Designing a minibinder against an archaeal DUF47 family protein

The target is an archaeal protein of the DUF47 family, and the sequence used here may be one domain of it.

Target sequence: MVVFLSRYLNPPSEADVELFEKMLRNVGVEEFLDAARSAADSVSARLREGDVKRAAEYVFDMVVQSVIVNQLEAPRKVIDLLKKRGEKLKGLLDSPVFKVSDKLLESFEKGDVKLFADAMSGIENEVLGKISLDIRFSIVNDIYCAFYKYTQ

The site is a largely helical surface toward the C-terminus, where aliphatic and aromatic side chains lie among charged ones. The binder has 70 residues and meets it with two helices.

Starting binder: MSAEEIERRFEEGFQEFLALFRALLERMIEAVEETGRPPLPEFRAAFFVLFRLLRKLQREYRRWRRRLRR

Computed backbone of the complex, before any changes:
């Protein structure tokens, strides 16, 4: 099983890699919850620094890395924790990149082609134009292949 | 042909494949809405063709980028 973090929008830190590896491994419940809380804390820290863009990009990279290995529970837990923190994270939850990440995850959870098409349209509009061509190739290939492979 | 022009052609190729993926998804959605059933096998074949061609385009792009570094 290959674990990749933030290679799409942001290079990961060693701490980020460690957190995502814990979340993507099928570890015990307490370790899973601790990793999910740590990931949510990392997003919150970026928001306290006033960097909504980097916080949303972290969430996007987390979701994409997770769906390409068919792990949906970890990113869902992190997003749910972020939503519970609500008003303090208002800029994040309203961010188009955050919204498209959540929709992409939901499309995989439901196997819903219509939701997937909507999420991909959002990615085209909010993400693809701001990154290198090689990364655009990778995002599109990896996401489409994973959706077909794991939900269709 | 200049490096900039070659890069633009790869970007155009990427956009063409993206449009083909969108069109295929639209056809798939229409079929599911009409029949209430999962997509037919021909959609699978179309997806496989697009995956293979897009990966080939990316490999050619990466090969060309490596030659620029030398």
């Amino acid at each position: 099983m290959v674990v990749f973090l933030s290679r799409y929008l942001n290079p990961p830190s060693e701490a980020d890699v460690e957190l995502f590896e814990k979340m993507l491994r099928n570890v015990g419940v307490e370790e899973f919850l601790d990793a999910a809380r740590s990931a949510a804390d990392s997003v919150s820290a970026r928001l306290r620094e006033g960097d909504v863009k980097r916080a949303a990009e972290y969430v996007f990279d987390m979701v994409v890395q997770s769906v390409i290995v068919n792990q949906l529970e970890a990113p869902r837990k992190v997003i749910d924790l972020l939503k519970k923190r609500g008003e303090k994270l208002k800029g994040l939850l309203d961010s188009p990149v955050f919204k498209v990440s959540d929709k992409l995850l939901e499309s995989f959870e439901k196997g819903d082609v219509k939701l997937f098409a909507d999420a991909m349209s959002g990615i085209e509009n909010e993400v693809l134009g701001k990154i290198s061509l090689d990364i655009r190739f990778s995002i599109v290939n990896d996401i489409y292949c994973a959706f077909y492979k794991y939900t269709q | 042909m200049s490096a900039e022009e070659i890069e633009r052609r790869f970007e155009e190729g990427f956009q063409e494949f993206l449009a083909l993926f969108r069109a295929l998804l639209e056809r798939m959605i229409e079929a599911v809405e009409e029949t209430g059933r999962p997509p037919l096998p021909e959609f699978r074949a179309a997806f496989f063709v697009l995956f293979r061609l897009l990966r080939k385009l990316q490999r050619e792009y990466r090969r060309w980028r490596r030659r620029l570094r030398r």

Every structure and outcome here is a computed prediction, untested by experiment. Each mutant is made from the best design so far, called the current lead, and compared with it. Edits are always to the binder, and the starting design is the first lead.

The edit under evaluation is Leu25Tyr, and the resulting binder is predicted to be much looser than the current lead. Leu25, in helix 1, packs against the target's Phe116, Ala117 and Tyr144. With tyrosine there, the binder has no reliable placement on the target, so new contacts cannot be read. A rigid ring with a polar tip probably fits poorly in this hydrophobic space.

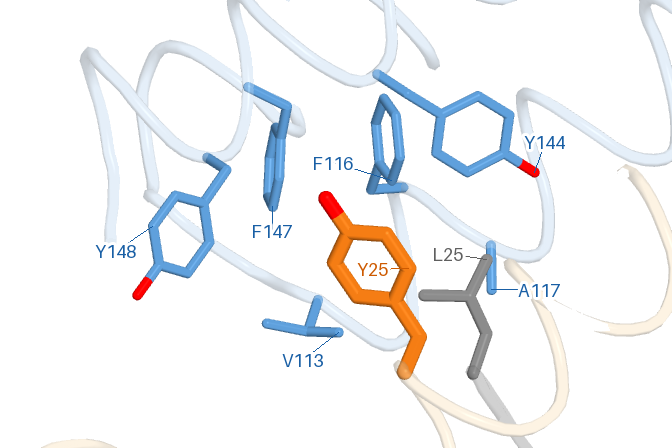
Leu25Tyr near the target's Phe116, Ala117 and Tyr144, with the old side chain gray, the new one orange and target residues blue. These views use one predicted model apiece and draw its polar contacts as dashes; the text follows the consensus of the predictions, so the two can differ.

Phe14Arg appears highly detrimental to predicted binding. Phe14, in helix 1, lies among the target's Leu128, Leu133, Arg136, Phe137 and Val140. The mutant cannot be positioned with confidence. Arginine would bring a positive charge into a mostly nonpolar pocket, next to the target's own Arg136, which plausibly explains the loss.

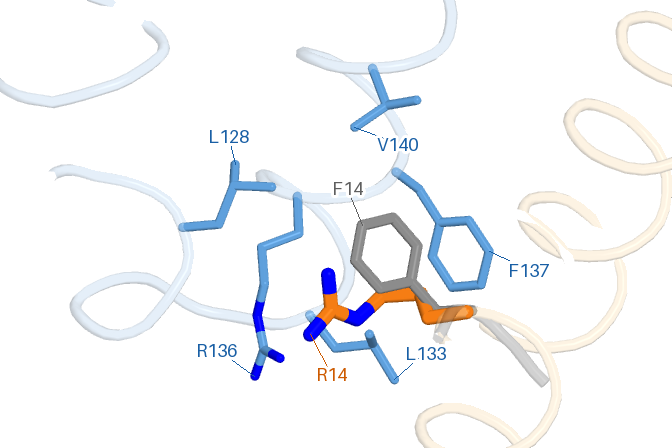
Phe14Arg overlaid on the earlier pose, with the target's Leu128, Leu133, Arg136, Phe137 and Val140.

The change is Arg44Ile, and its modelled effect is a far looser hold on the target. Arg44, in helix 2, rests against the target's Tyr148, and without it the complex becomes uncertain. Arginine can lay its long chain and flat charged tip along an aromatic ring. Isoleucine is more hydrophobic but may lack the reach.

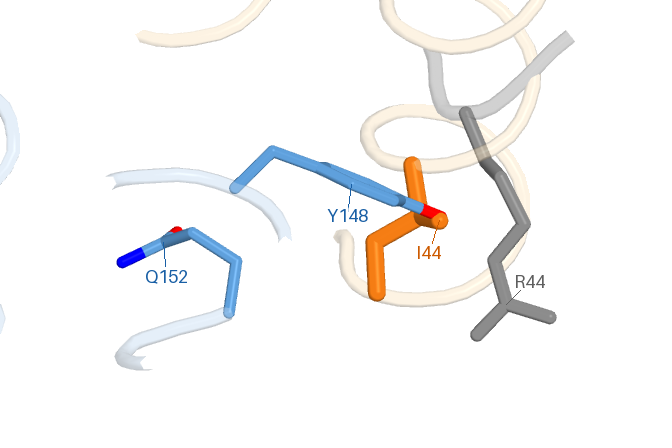
Arg44Ile overlaid on the earlier pose, with the target's Tyr148 and Gln152.

In terms of predicted binding, Gln58Trp with Tyr61His is a long step backward from the current lead. In helix 2, Gln58 hydrogen-bonds to the target's Ser138 and to Asp134, including its backbone, and leans on Phe137. Tyr61 covers the target's Leu133, Asp134 and Phe137. No dependable arrangement emerges for the mutant. Tryptophan is unlikely to reproduce those hydrogen bonds and histidine offers a smaller ring, but their effects cannot be separated.

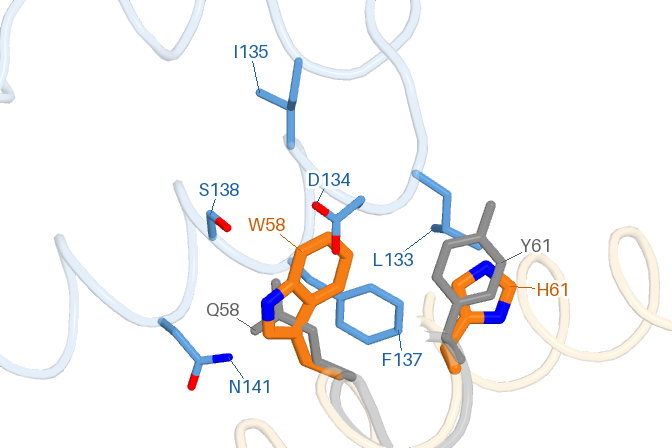
Gln58Trp and Tyr61His overlaid on the earlier pose, with the target's Leu133, Asp134, Phe137 and Ser138.

Computed binding by the Leu25Tyr, Leu54Tyr mutant trails far behind that of the current lead. Leu54, in helix 2, sits against the target's Phe137, Val140 and Asn141, while Leu25 serves the patch around Phe116. The two tyrosines leave the binding mode unresolved. Since Leu25Tyr does that alone, we learn little about tyrosine at position 54.

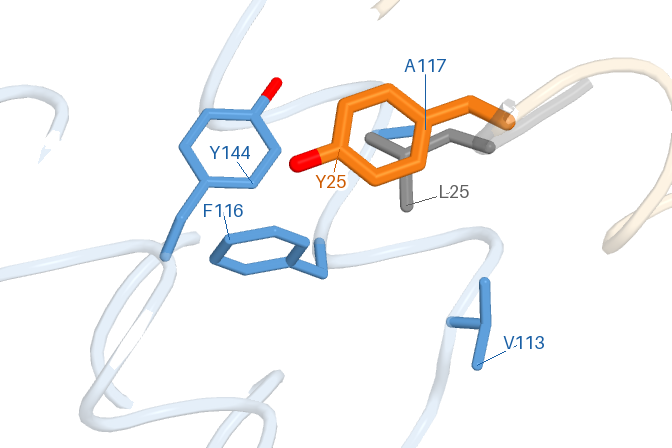
Leu25Tyr overlaid on the earlier pose, with the target's Val113, Phe116, Ala117 and Tyr144.

With Tyr61Asn under evaluation, the binder is expected to be much looser than the current lead. This time the ring over the target's Leu133, Asp134 and Phe137 is the only thing replaced, and again no trustworthy complex forms. Small, polar asparagine presumably cannot cover the same surface, and it is also less suited to a helix.

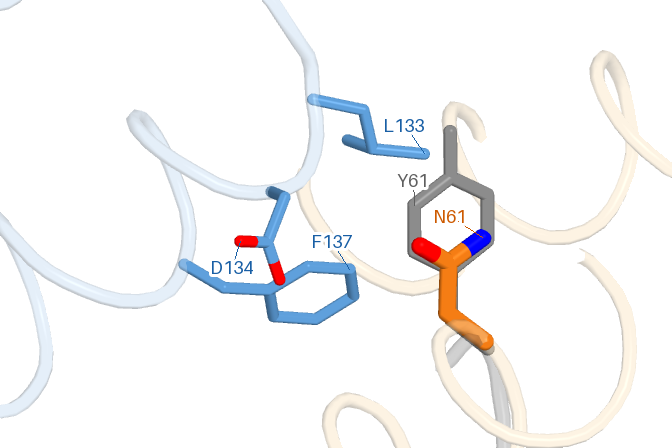
Tyr61Asn overlaid on the earlier pose, with the target's Leu133, Asp134 and Phe137.

Ile29Met appears very harmful to modelled binding. Ile29, in helix 1, touches the target's Val113 and Lys114, whereas the methionine mutant has no clear position on the target. Both residues are hydrophobic, so shape is the likelier cause: a compact, branched side chain gives way to a longer, flexible one.

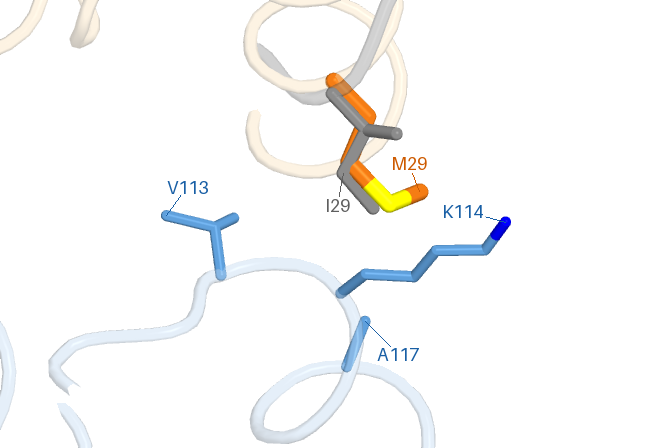
Ile29Met overlaid on the earlier pose, with the target's Val113, Lys114 and Ala117.

The change is Glu33Arg with Arg55Tyr, and the predicted hold on the target is much weaker. Glu33, in helix 1, forms a salt bridge with the target's Lys114, and Arg55, in helix 2, only grazes Asn141. The mutant's placement is unreliable. Reversing the charge at position 33 could turn attraction into repulsion, though the new tyrosine may be just as responsible.

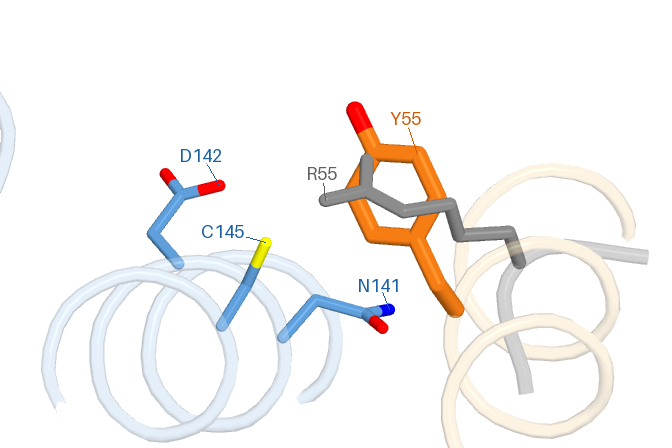
Arg55Tyr overlaid on the earlier pose, with the target's Asn141, Asp142 and Cys145.

For computed binding, Phe10Glu with Tyr61Leu is a large setback relative to the current lead. Phe10, in helix 1, brushes the target's Leu133 and Phe137, both of which Tyr61 packs against. No convincing complex is found. The pair removes two aromatic rings from one nonpolar patch and adds a charge nearby, and either edit could account for the result.

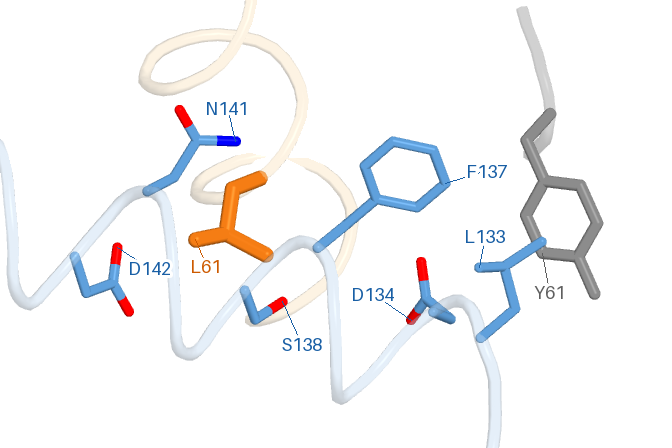
Tyr61Leu overlaid on the earlier pose, with the target's Leu133, Asp134 and Phe137.

Predicted binding by the Phe10Leu mutant falls well short of that of the current lead. Although leucine keeps the position hydrophobic, the binder no longer settles reliably on the target. The faint contacts of Phe10 with the target's Leu133 and Phe137 do not explain so large a loss. The ring may help to brace the binder's own helices.

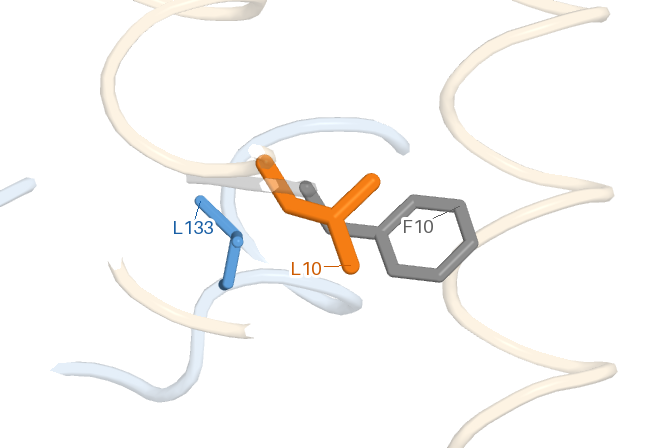
Phe10Leu beside the target's Leu133.

The edit under evaluation is Ile29Val, and the resulting binder is predicted to be tighter than the current lead. Valine meets the target's Val113 and Lys114 just as isoleucine does, so the contacts alone do not account for the gain. It keeps the branching with one carbon fewer, and together with the methionine result this suggests that space here is limited. This mutant becomes the current lead.

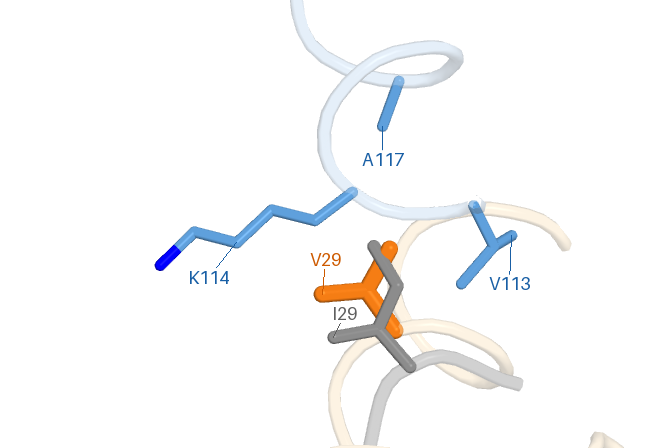
Ile29Val with the target's Val113, Lys114 and Ala117.

Phe10Leu with Val32Ile appears strongly detrimental to predicted binding. Val32, in helix 1, has no lasting contact with the target, and Phe10 has only its light touch on the target's Leu133 and Phe137. The complex is again ill defined. Phe10Leu was enough to cause this in the starting design, so we can say only that isoleucine does not rescue it.

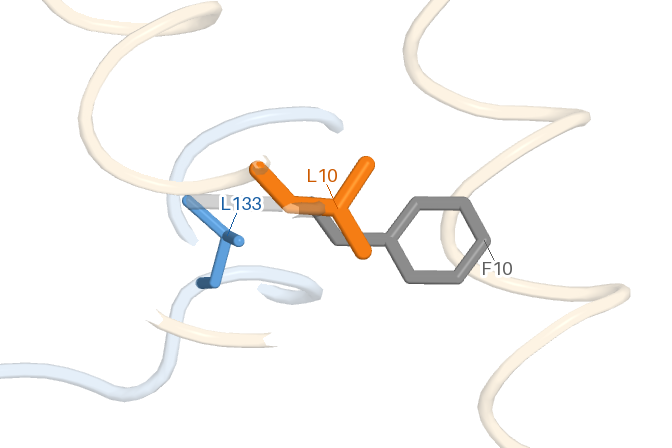
Phe10Leu and the target's Leu133.

The change is Leu54Ala, and the computed hold on the target is far looser. Where leucine packs against the target's Phe137, Val140 and Asn141, alanine loses Val140 and scarcely reaches the other two. Elsewhere in helix 2, Arg55 stops packing against the target's Asn141, and Tyr61 against Phe137. The leucine seems both to fill a hydrophobic space and to keep this stretch of helix seated.

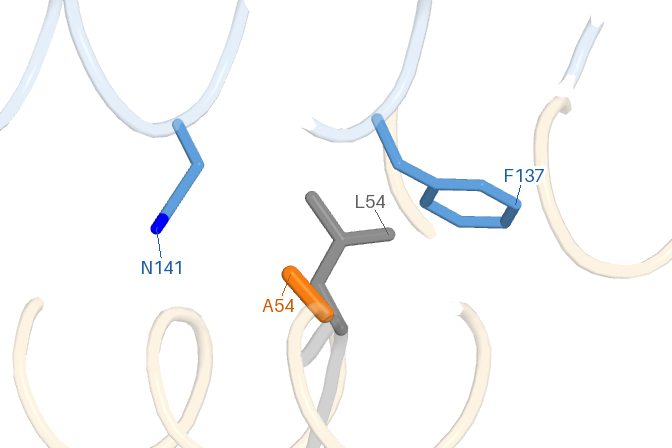
Leu54Ala with the target's Phe137 and Asn141, the old binder overlaid on the new pose.

In terms of predicted binding, Gln15Asp is an improvement over the current lead. Gln15, in helix 1, just skims the target's Arg136, and aspartate makes no persistent target contact, so no new bond explains the gain. A negative charge in the neighborhood of that arginine might help at a distance. The edit joins Val29 in the current lead.

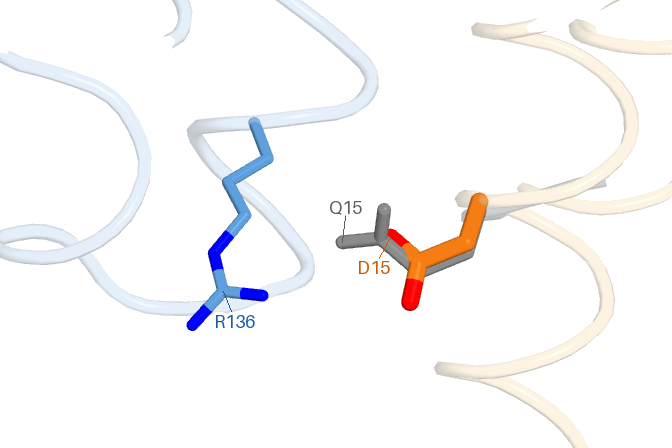
Gln15Asp near the target's Arg136.

Modelled binding by the Glu11Asp, Phe21Leu mutant lags far behind that of the current lead. Both edits are in helix 1. Aspartate keeps the salt bridge from position 11 to the target's Arg136, and leucine still packs against Tyr144. The binder's Arg44 even gains a hydrogen bond to the target's Tyr148. The contacts therefore leave the loss unexplained. Both new side chains are smaller and may fit less well, but neither is tested alone.

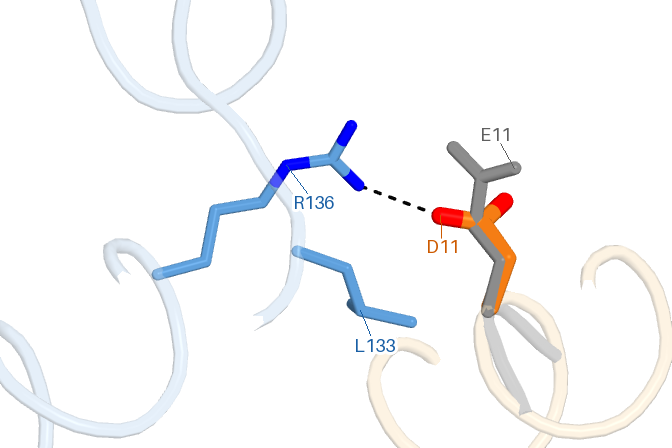
Glu11Asp with the target's Leu133 and Arg136, the old binder overlaid on the new pose.

When Phe14Trp is evaluated, the resulting binder is expected to be much looser than the current lead. Tryptophan keeps an aromatic ring at the position facing the target's Leu128, Leu133, Arg136, Phe137 and Val140, yet the binder cannot be placed with any certainty. Taken with the arginine result, this suggests a pocket that needs both the size and the nonpolar character of phenylalanine.

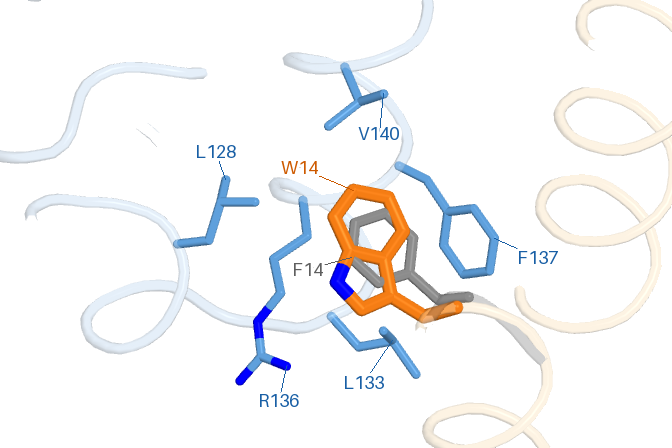
Phe14Trp overlaid on the earlier pose, with the target's Leu128, Leu133, Arg136, Phe137 and Val140.

Phe47Leu with Phe51Ile appears beneficial to predicted binding. In helix 2, Leu47 keeps the old contacts with the target's Tyr144 and Tyr148, while Ile51 keeps Tyr144 and Cys145 and adds Tyr148. The binder's Arg44 gains hydrogen bonds to the target's Tyr148 and the backbone of Gln152, and Glu11 gains packing against Leu133. Smaller aliphatic side chains may nestle more easily against the tyrosines, although the credit belongs to the pair. Both edits are kept.

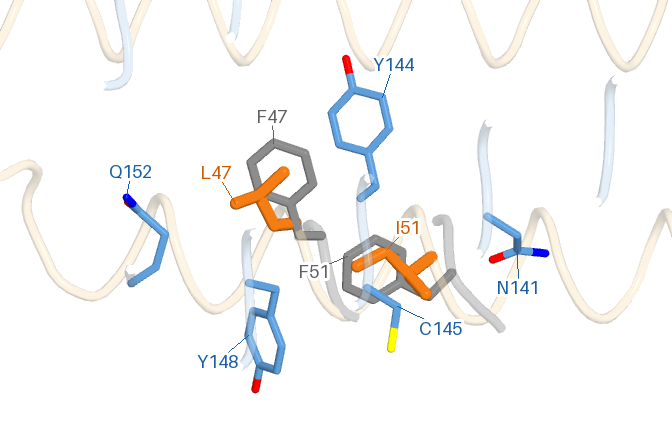
Phe47Leu and Phe51Ile with the target's Tyr144, Cys145, Tyr148 and Gln152.

This mutant is the best design overall. It carries Gln15Asp, Ile29Val, Phe47Leu and Phe51Ile, has a confidently modelled interface, and is predicted to bind far better than the starting design.

Final binder: MSAEEIERRFEEGFDEFLALFRALLERMVEAVEETGRPPLPEFRAALFVLIRLLRKLQREYRRWRRRLRR

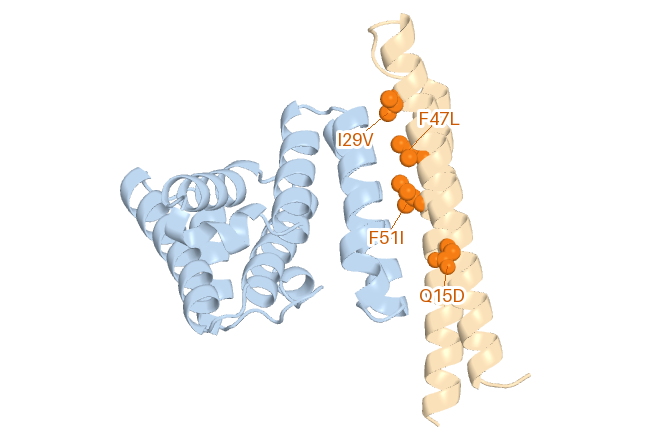
The final complex, with the target pale blue, the binder pale orange and side chains that differ from the start as orange spheres.

The predictions favor a hydrophobic binder face whose side chains are closely matched in size to the target. In helix 1, that means phenylalanine at 14 for the pocket around the target's Leu133, Phe137 and Val140, leucine at 25 against Phe116, Ala117 and Tyr144, and a small branched valine at 29 against Val113 and Lys114. In helix 2, they favor leucine at 47 together with isoleucine at 51 against the target's Tyr144 and Tyr148, with leucine at 54 and tyrosine at 61 around Phe137.

Polar contacts flank this core. The favored design pairs its Glu11 with the target's Arg136, its Arg44 with Tyr148 and Gln152, and its Gln58 and Arg62 with Asp134 and Ser138, though only Arg44 among these is probed alone. It also has aspartate at 15 and retains phenylalanine at 10, despite their marginal contact with the target.

The predictions argue against longer or bulkier side chains at binder positions 14, 25 and 29, and against smaller ones at 10, 44, 54 and 61. They also disfavor shrinking 11 and 21 together, or combining arginine at 33 with tyrosine at 55.